# Residue Replacements in a Two-Helix Minibinder Against a VanZ-like Domain

## The starting design and how it sat

The target was a VanZ-like domain-containing protein from a Calditrichota bacterium, possibly one domain of a longer chain. The binder was a minibinder of 67 residues, with two helices joined by an acidic loop.

Target sequence: MRLSDLWAILYAMLIIGLSSIPGKSLPDLGWFSHNKLIHIAEYTIFGLLVSRAMVFRVPARGQVFLFALLIAGTFGALDETYQALIPGRDSSYGDWVADIVGVASGSSLYLLWKFYRDQAPAG

Starting design: DDDDDELLTAIAMYAGLKIQYYYVDLQLKNDDDDDEEREIYKRIKSILAIAIKIFEPMIIELIKKIQ

Predicted structure:
């Protein structure tokens, strides 16, 4: 197991651990809710970490992005399904869409950073 | 190369911990009831604060290592 795998797994466990605690609905911020914002932000971090783990497994950046979406998106679907069982937790299709937006954003940020770094002159 | 990836990972984990801390803090501010879940959130907030403080010097050392 690579260290990059460990970081992704640890963050996934943090997401699920916090999802297990009953809570109250957070107030809306007008056009979007705190809940949607938190989902996007969480899954941006998770998508970035999964993409870093995937770069050691697949050769193409498109494959890294695809597998990040598949792995982290599936995790997000399971997490949202799990939250439906927890008192006080909101779980909706929109939350999973927010998870997917986050993963796509995080994976894109990682791949852009890798691309830019790979273009840097040697020496 | 591995040093740059370590720094990126540390920054990502730091940001991720701050996001979770923000969520926990919002739950505590939004919760009027004094119940067992509130005590769990308080404990988690403390743990997250410690974890964040551990990551701060680690990021600083990684920046120095690259420079």
């Amino acid at each position: 197991m690579r260290l990059s795998d460990l970081w992704a797994i640890l963050y996934a466990m943090l997401i699920i651990g916090l999802s297990s605690i009953p809570g109250k609905s957070l107030p809306d911020l007008g056009w979007f809710s705190h809940n949607k914002l938190i989902h996007i932000a969480e899954y941006t971090i998770f998508g970035l970490l999964v993409s870093r783990a995937m770069v050691f497994r697949v050769p193409a950046r498109g494959q890294v992005f695809l597998f990040a979406l598949l792995i982290a998106g599936t995790f997000g679907a399971l997490d949202e399904t799990y939250q439906a069982l927890i008192p006080g937790r909101d779980s909706s299709y929109g939350d999973w869409v927010a998870d997917i937006v986050g993963v796509a954003s995080g994976s894109s940020l990682y791949l852009l950073w890798k691309f830019y770094r790979d273009q840097a002159p040697a020496g | 190369d591995d040093d740059d990836d370590e720094l990126l990972t540390a920054i990502a984990m730091y940001a991720g911990l701050k996001i979770q801390y923000y969520y926990v803090d919002l739950q505590l501010k939004n919760d009027d009831d004094d119940d067992e879940e509130r005590e769990i959130y308080k404990r988690i907030k403390s743990i997250l604060a410690i974890a964040i403080k551990i990551f701060e010097p680690m990021i600083i050392e990684l920046i120095k290592k690259i420079q």

Every structure and every binding outcome described here was computed, and none was measured at the bench.

In the starting model, helix 1 of the binder supplied most of the interface. At its N-terminal end, the binder's Asp4 and Asp5 formed salt bridges with target Arg117, while Leu8 packed on target Tyr110 and Trp113. Further along, Met13, Ile19 and Gln20 lay against target helices, and Tyr22 and Tyr23 reached target His34, Ile38 and Arg89. The end of helix 1 and the connecting loop faced a target loop running from Ile21 to Pro27. Helix 2 touched the same loop through Glu37, Ile40 and Tyr41.

## The acidic end of helix 1

The first mutant combined Asp4Glu with Leu17Met. Asp4 had packed on target Arg117 and formed a salt bridge with it; Leu17 had only grazed target Tyr11 and Leu14. The mutant was a better predicted binder than the starting design, and both replacements were carried forward. Glu4 kept the salt bridge and also packed on target Trp113, while Met17 made the same slight contacts as before. The longer acidic side chain may have helped by reaching more surface, although the two replacements were not separated.

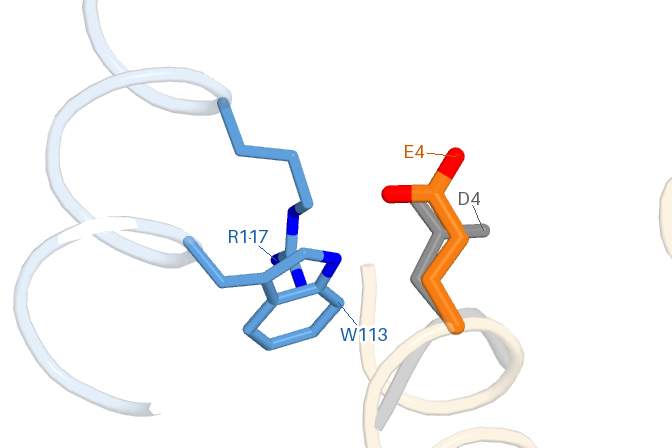
Close-up of Asp4Glu, with the old side chain in gray, the new one in orange, and target residues Trp113 and Arg117 in blue. Here and below, any dashes link polar atoms that lie close in one sampled model; some don't hold up in repeat predictions, and the text doesn't count them.

## Gln27 and its surroundings

The next mutant carried Gln27Met alone. In the parent, Gln27 packed on target Gly23, and its side chain hydrogen-bonded to the backbone of target Lys24. The mutant was predicted to bind more weakly, so the parent stayed. Met27 packed on target Gly23, Lys24 and Leu26, but a methionine side chain could not replace the hydrogen bond, which probably outweighed the added packing.

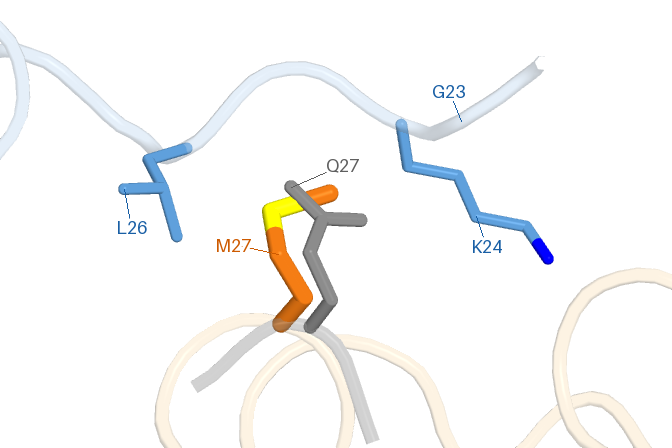
Close-up of Gln27Met, with target residues Gly23, Lys24 and Leu26.

Gln27Met was then paired with Asn30Ala. Asn30, in the binder's loop, had used its side chain to hydrogen-bond to the backbone of target Ser25. This mutant, too, was expected to be a weaker binder and was set aside. Met27 packed on target Lys24 and Leu26, and Ala30 on target Pro27. Two polar side chains had given way to nonpolar ones, and the loss of both hydrogen bonds is a likely reason.

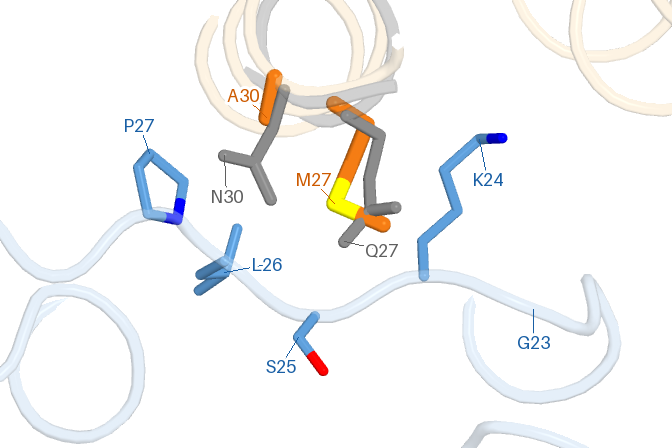
Close-up of Gln27Met and Asn30Ala, with target residues Gly23, Lys24, Ser25, Leu26 and Pro27.

Another mutant joined Gln27Met to Ala15Ile, at a helix 1 position where alanine had only brushed target Ile45. The modelled interaction got weaker, and the parent was kept. Ile15 did pack on target Ile45, yet Met27 again lacked the hydrogen bond to Lys24. The extra nonpolar contact apparently did not make up for that loss.

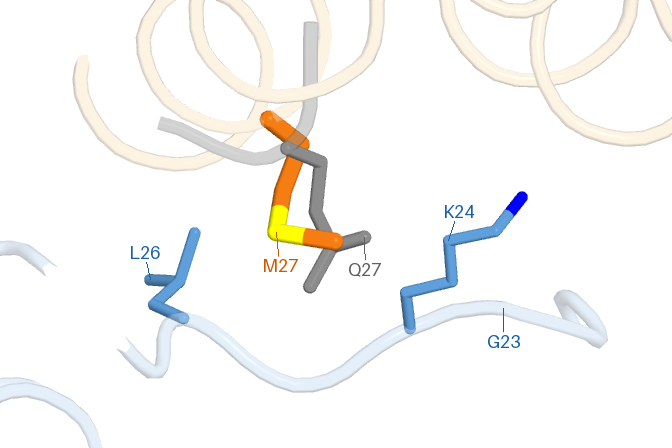
Close-up of Gln27Met, with target residues Gly23, Lys24 and Leu26.

Gln27Met was also tested with Lys53Glu, on helix 2, where the lysine had no steady contact with the target. This mutant was predicted to bind far more weakly, and neither replacement was kept. Met27 packed only on target Leu26, and Glu53 touched nothing steadily. The missing hydrogen bond at position 27 may account for part of the drop, but the contacts do not explain its size.

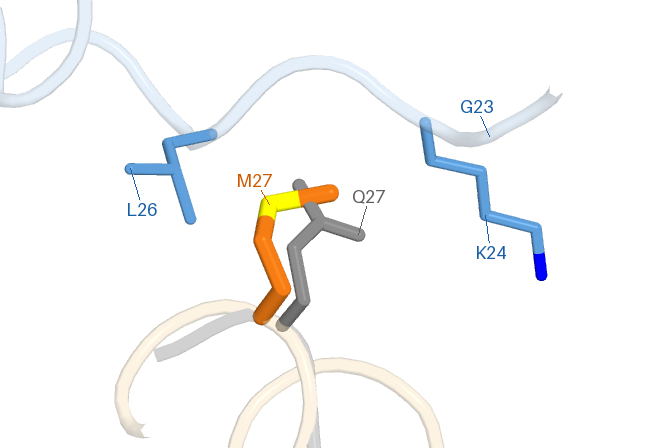
Close-up of Gln27Met, with target residues Gly23, Lys24 and Leu26.

## The connecting loop and the start of helix 2

The following mutant paired Asp31Asn with Glu37Arg. Asp31 had packed on target Lys24 and formed a salt bridge with it, while Glu37 had packed on target Pro22. Predicted binding was about level with the parent, which was retained. Asn31 still packed on Lys24 but without the salt bridge; Arg37 packed on target Pro22 and Gly23 and hydrogen-bonded to the backbone of Gly23. The new polar contact may have offset the lost charge pair.

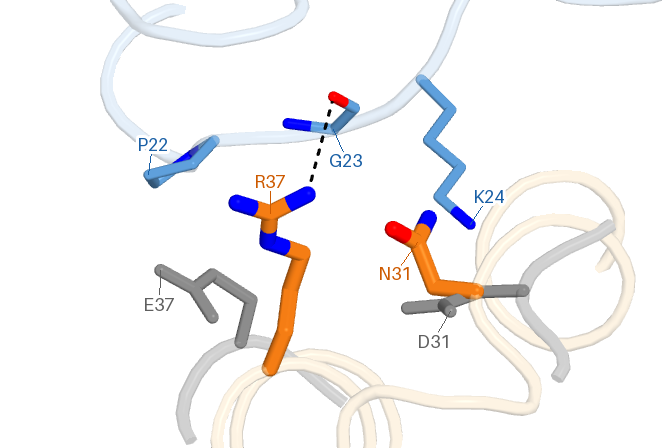
Close-up of Glu37Arg and Asp31Asn, with target residues Pro22, Gly23 and Lys24.

Next came Gln20Leu with Tyr41Arg. Gln20 had packed on target Leu14 and Leu18. Tyr41 had packed on target Ile21 and Pro22, with side-chain hydrogen bonds to the backbone of both. The mutant was a much poorer predicted binder, and the parent stood. Leu20 kept its packing and added target Glu42, whereas Arg41 held only the Ile21 packing and the hydrogen bond to Pro22. Losing the aromatic ring at position 41 is a plausible cause, though the pair was not separated.

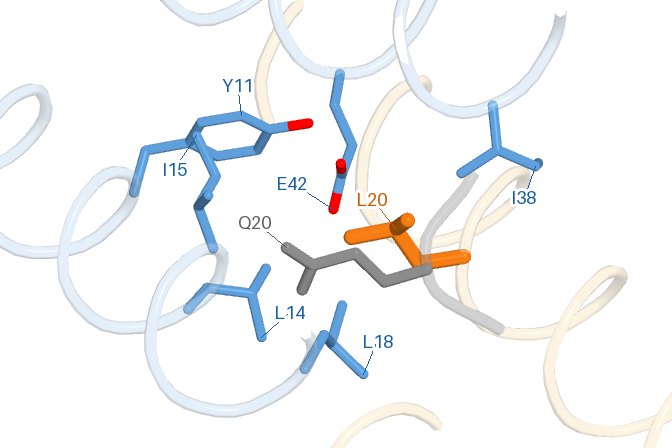
Close-up of Gln20Leu, with target residues Tyr11, Leu14, Ile15, Leu18, Ile38 and Glu42.

## The buried face and the charged edges

Ala12Leu was tried alone on the face of helix 1 where alanine sat lightly against target Ile45, Leu48 and Leu49. The mutant was predicted to bind more weakly and was not adopted. Leu12 packed on all three residues, but contacts were lost elsewhere, including Leu8 with target Leu48 and the backbone hydrogen bond from Gly16 to target Tyr11. The larger side chain may have been too bulky for a close-fitting position.

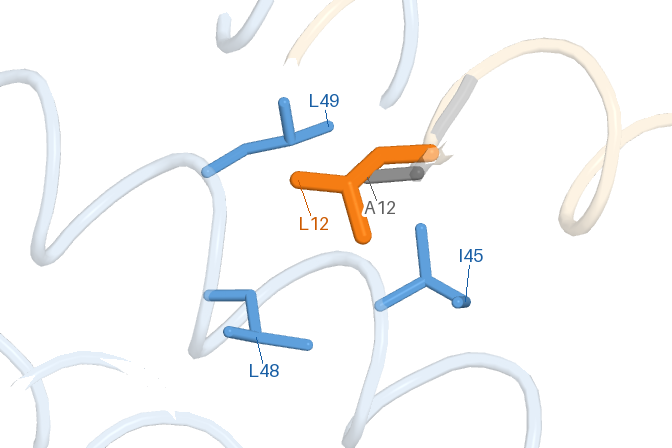
Close-up of Ala12Leu, with target residues Ile45, Leu48 and Leu49.

A further mutant combined Glu4His with Asp31Glu. Glu4 had packed on target Trp113 and Arg117 and formed a salt bridge with Arg117; Asp31 had paired with target Lys24. The result was nearly indistinguishable from the parent, which stayed in place. His4 packed on and hydrogen-bonded to Arg117, while Glu31 made no steady contact. The surviving polar link to Arg117 may have limited the cost.

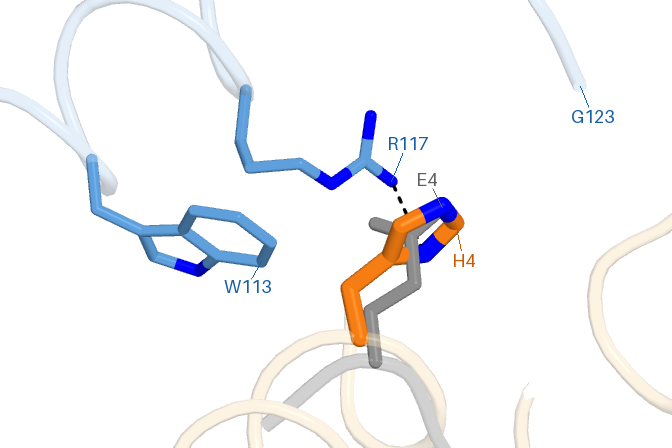
Close-up of Glu4His, with target residues Trp113, Arg117 and Gly123.

Asp31Asn was then examined by itself, again removing the charge that had faced target Lys24. Predicted binding hardly moved, and the parent was kept. Asn31 made only slight contact with Lys24, and the neighboring Asn30 gained packing on target Pro27. The salt bridge from position 31 therefore seemed to contribute little to the prediction.

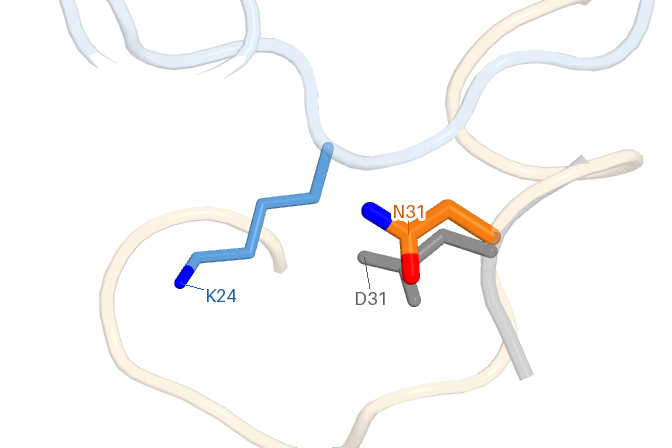
Close-up of Asp31Asn, with target residue Lys24.

## The tyrosine pair and nearby positions

Two neighboring tyrosines were changed together in Tyr22Leu with Tyr23Trp. Tyr22 had packed on target Ile38; Tyr23 had packed on target Leu26, Ile38 and Arg89 and hydrogen-bonded to Arg89. The mutant was expected to be a weaker binder, and the tyrosines were retained. Leu22 scarcely met Ile38. Trp23 packed on target Leu18, Ile21, Ile38 and Arg89, but without the hydrogen bond, whose loss may have mattered more than the larger aromatic surface.

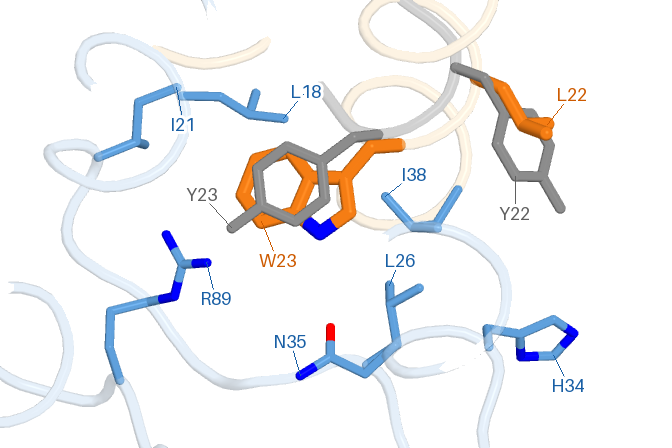
Close-up of Tyr23Trp and Tyr22Leu, with target residues Leu18, Ile21, Leu26, His34, Asn35, Ile38 and Arg89.

Gln20Phe was paired with Tyr22Ser, affecting the packing of Gln20 on target Leu14 and Leu18 and of Tyr22 on target Ile38. Predicted binding fell sharply, and the parent remained. The model did not place this complex reliably, so no new contacts could be read and none can explain the result. Serine is too small to replace the tyrosine's aromatic surface, but how much that contributed is unknown.

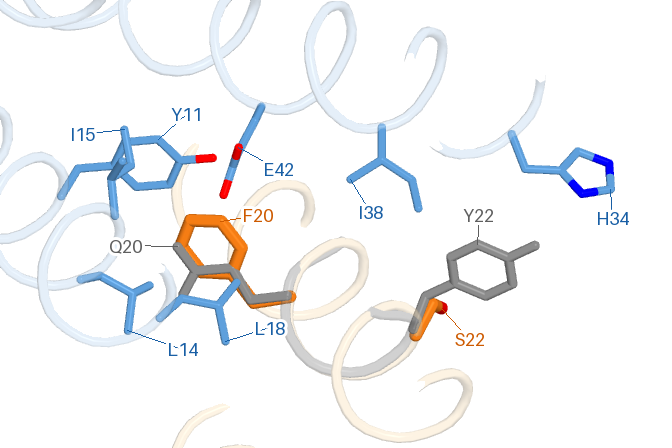
Close-up of Gln20Phe and Tyr22Ser, with target residues Tyr11, Leu14, Ile15, Leu18, His34, Ile38 and Glu42.

The next mutant held Leu8Met and Asn30Arg. Leu8 had packed on target Leu48, Tyr110 and Trp113, and the Asn30 side chain had hydrogen-bonded to the backbone of Ser25. The mutant was predicted to bind about as well as the parent, which was not replaced. Met8 kept all three contacts and added target Arg52; Arg30 packed on target Lys24 instead of bonding to Ser25. Methionine's similar nonpolar character probably preserved the packing at position 8.

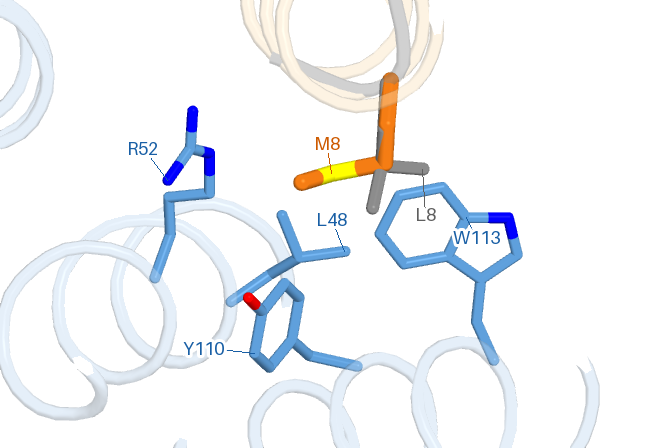
Close-up of Leu8Met, with target residues Leu48, Arg52, Tyr110 and Trp113.

## Helix 2, helix 1 and the loop between them

Tyr41Ile tested helix 2 on its own, at the tyrosine that packed on target Ile21 and Pro22 and hydrogen-bonded to their backbones. The modelled interaction grew weaker, and Tyr41 stayed. Ile41 packed on Ile21 alone. Isoleucine is nonpolar and lacks an aromatic ring, so it could supply neither the hydrogen bonds nor the same broad contact.

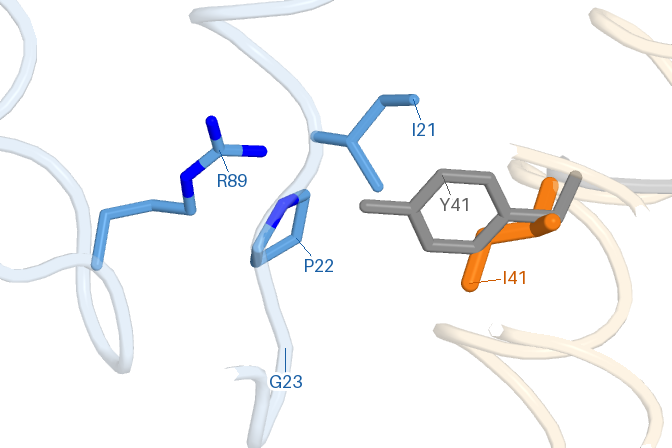
Close-up of Tyr41Ile, with target residues Ile21, Pro22, Gly23 and Arg89.

Gln20Met was next combined with Glu37Ser. Gln20 had packed on target Leu14 and Leu18, and Glu37 on target Pro22. This mutant was predicted to bind more tightly and became the new parent, carrying Met20 and Ser37 alongside Glu4 and Met17. Met20 packed on target Tyr11, Leu14, Ile15 and Leu18, while Ser37 made only light contact with Ile21 and Pro22. A flexible nonpolar side chain suits that greasy patch, which may explain the gain, but the share owed to Ser37 is unknown.

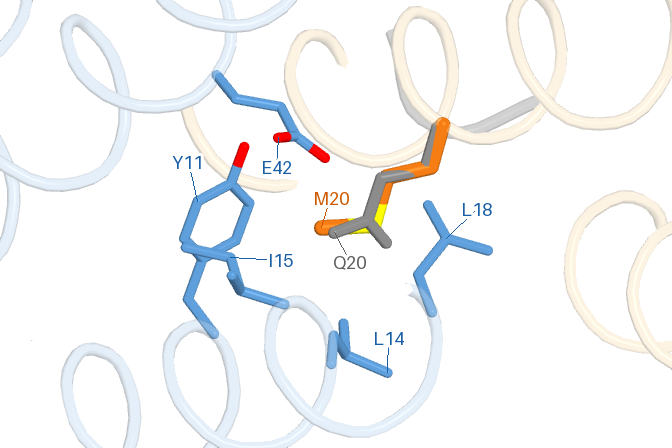
Close-up of Gln20Met, with target residues Tyr11, Leu14, Ile15, Leu18 and Glu42.

In this new parent, Gln27Met was tested alone once more. Gln27 still packed on target Gly23 and hydrogen-bonded to the backbone of Lys24. The mutant was predicted to be a far weaker binder, and Gln27 was kept. Met27 packed on target Leu26 only, again without the hydrogen bond, the likeliest source of the loss.

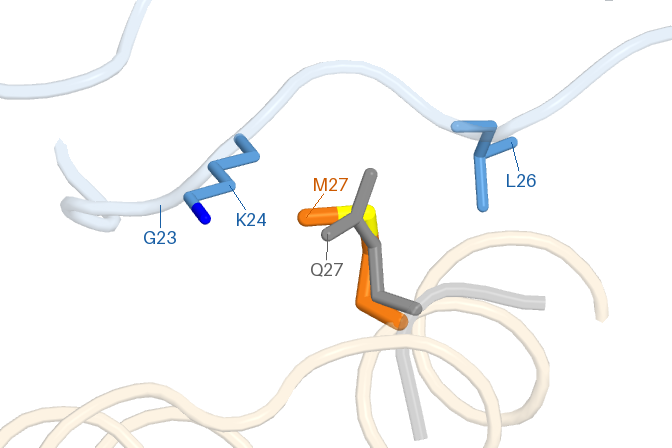
Close-up of Gln27Met, with target residues Gly23, Lys24 and Leu26.

Asp32Trp changed the connecting loop, where Asp32 had packed on target Lys24 and formed a salt bridge with it. The mutant was a better predicted binder, and Trp32 was carried forward. It packed on target Pro22, Gly23 and Lys24, and Gln27 also gained packing on Lys24. The large aromatic side chain probably more than repaid the lost charge pair by covering more of the target loop.

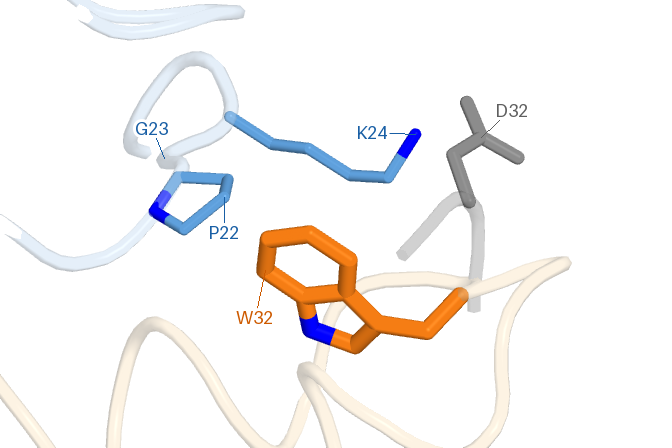
Close-up of Asp32Trp, with target residues Pro22, Gly23 and Lys24.

## The final design

The Asp32Trp mutant was the best design overall. It differed from the starting design by Asp4Glu, Leu17Met, Gln20Met, Asp32Trp and Glu37Ser, and was predicted to bind far more tightly.

Final design: DDDEDELLTAIAMYAGMKIMYYYVDLQLKNDWDDDESREIYKRIKSILAIAIKIFEPMIIELIKKIQ

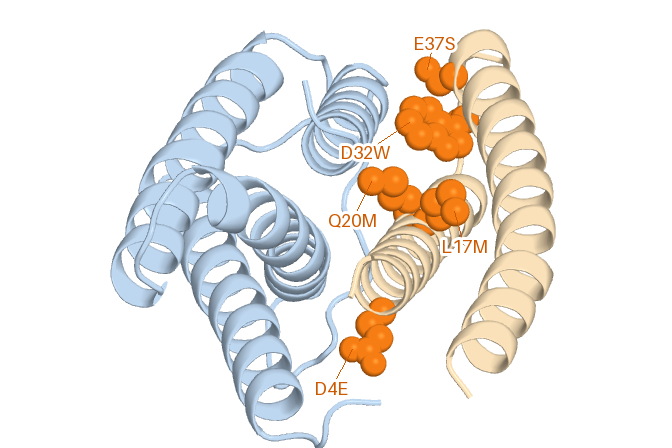
The whole final complex, with the target in pale blue, the binder in pale orange, and the side chains that differ from the start shown as orange spheres.

## What this target wants from a binder

The predictions favored a binder that met the target's Ile21 to Pro27 loop with both polar and aromatic side chains. Position 27 needed a side chain able to hydrogen-bond to the backbone of Lys24: glutamine did this, and methionine lowered predicted binding in every combination tried. Position 41 favored tyrosine, since isoleucine alone was worse and arginine, tested with Gln20Leu, was much worse. At position 32, a broad tryptophan was preferred to a charged aspartate. Position 31 was tolerant, and its salt bridge to Lys24 appeared dispensable.

Along helix 1, position 20 faced a nonpolar patch where methionine looked suitable, though it was tested only together with Glu37Ser. Position 8 called for a nonpolar side chain against Trp113 and Tyr110, and position 12 favored a small one. Tyr22 and Tyr23 seemed worth keeping as a pair, but their separate contributions were not resolved. At position 4, a glutamate facing Arg117 appeared in the best design, although histidine, paired with Asp31Glu, was about as good.

The predictions advised against trading a hydrogen-bonding side chain for a greasy one at positions 27 and 41, and against adding bulk at position 12. New packing alone was a poor guide: several replacements gained nonpolar contacts and were still predicted to bind more weakly.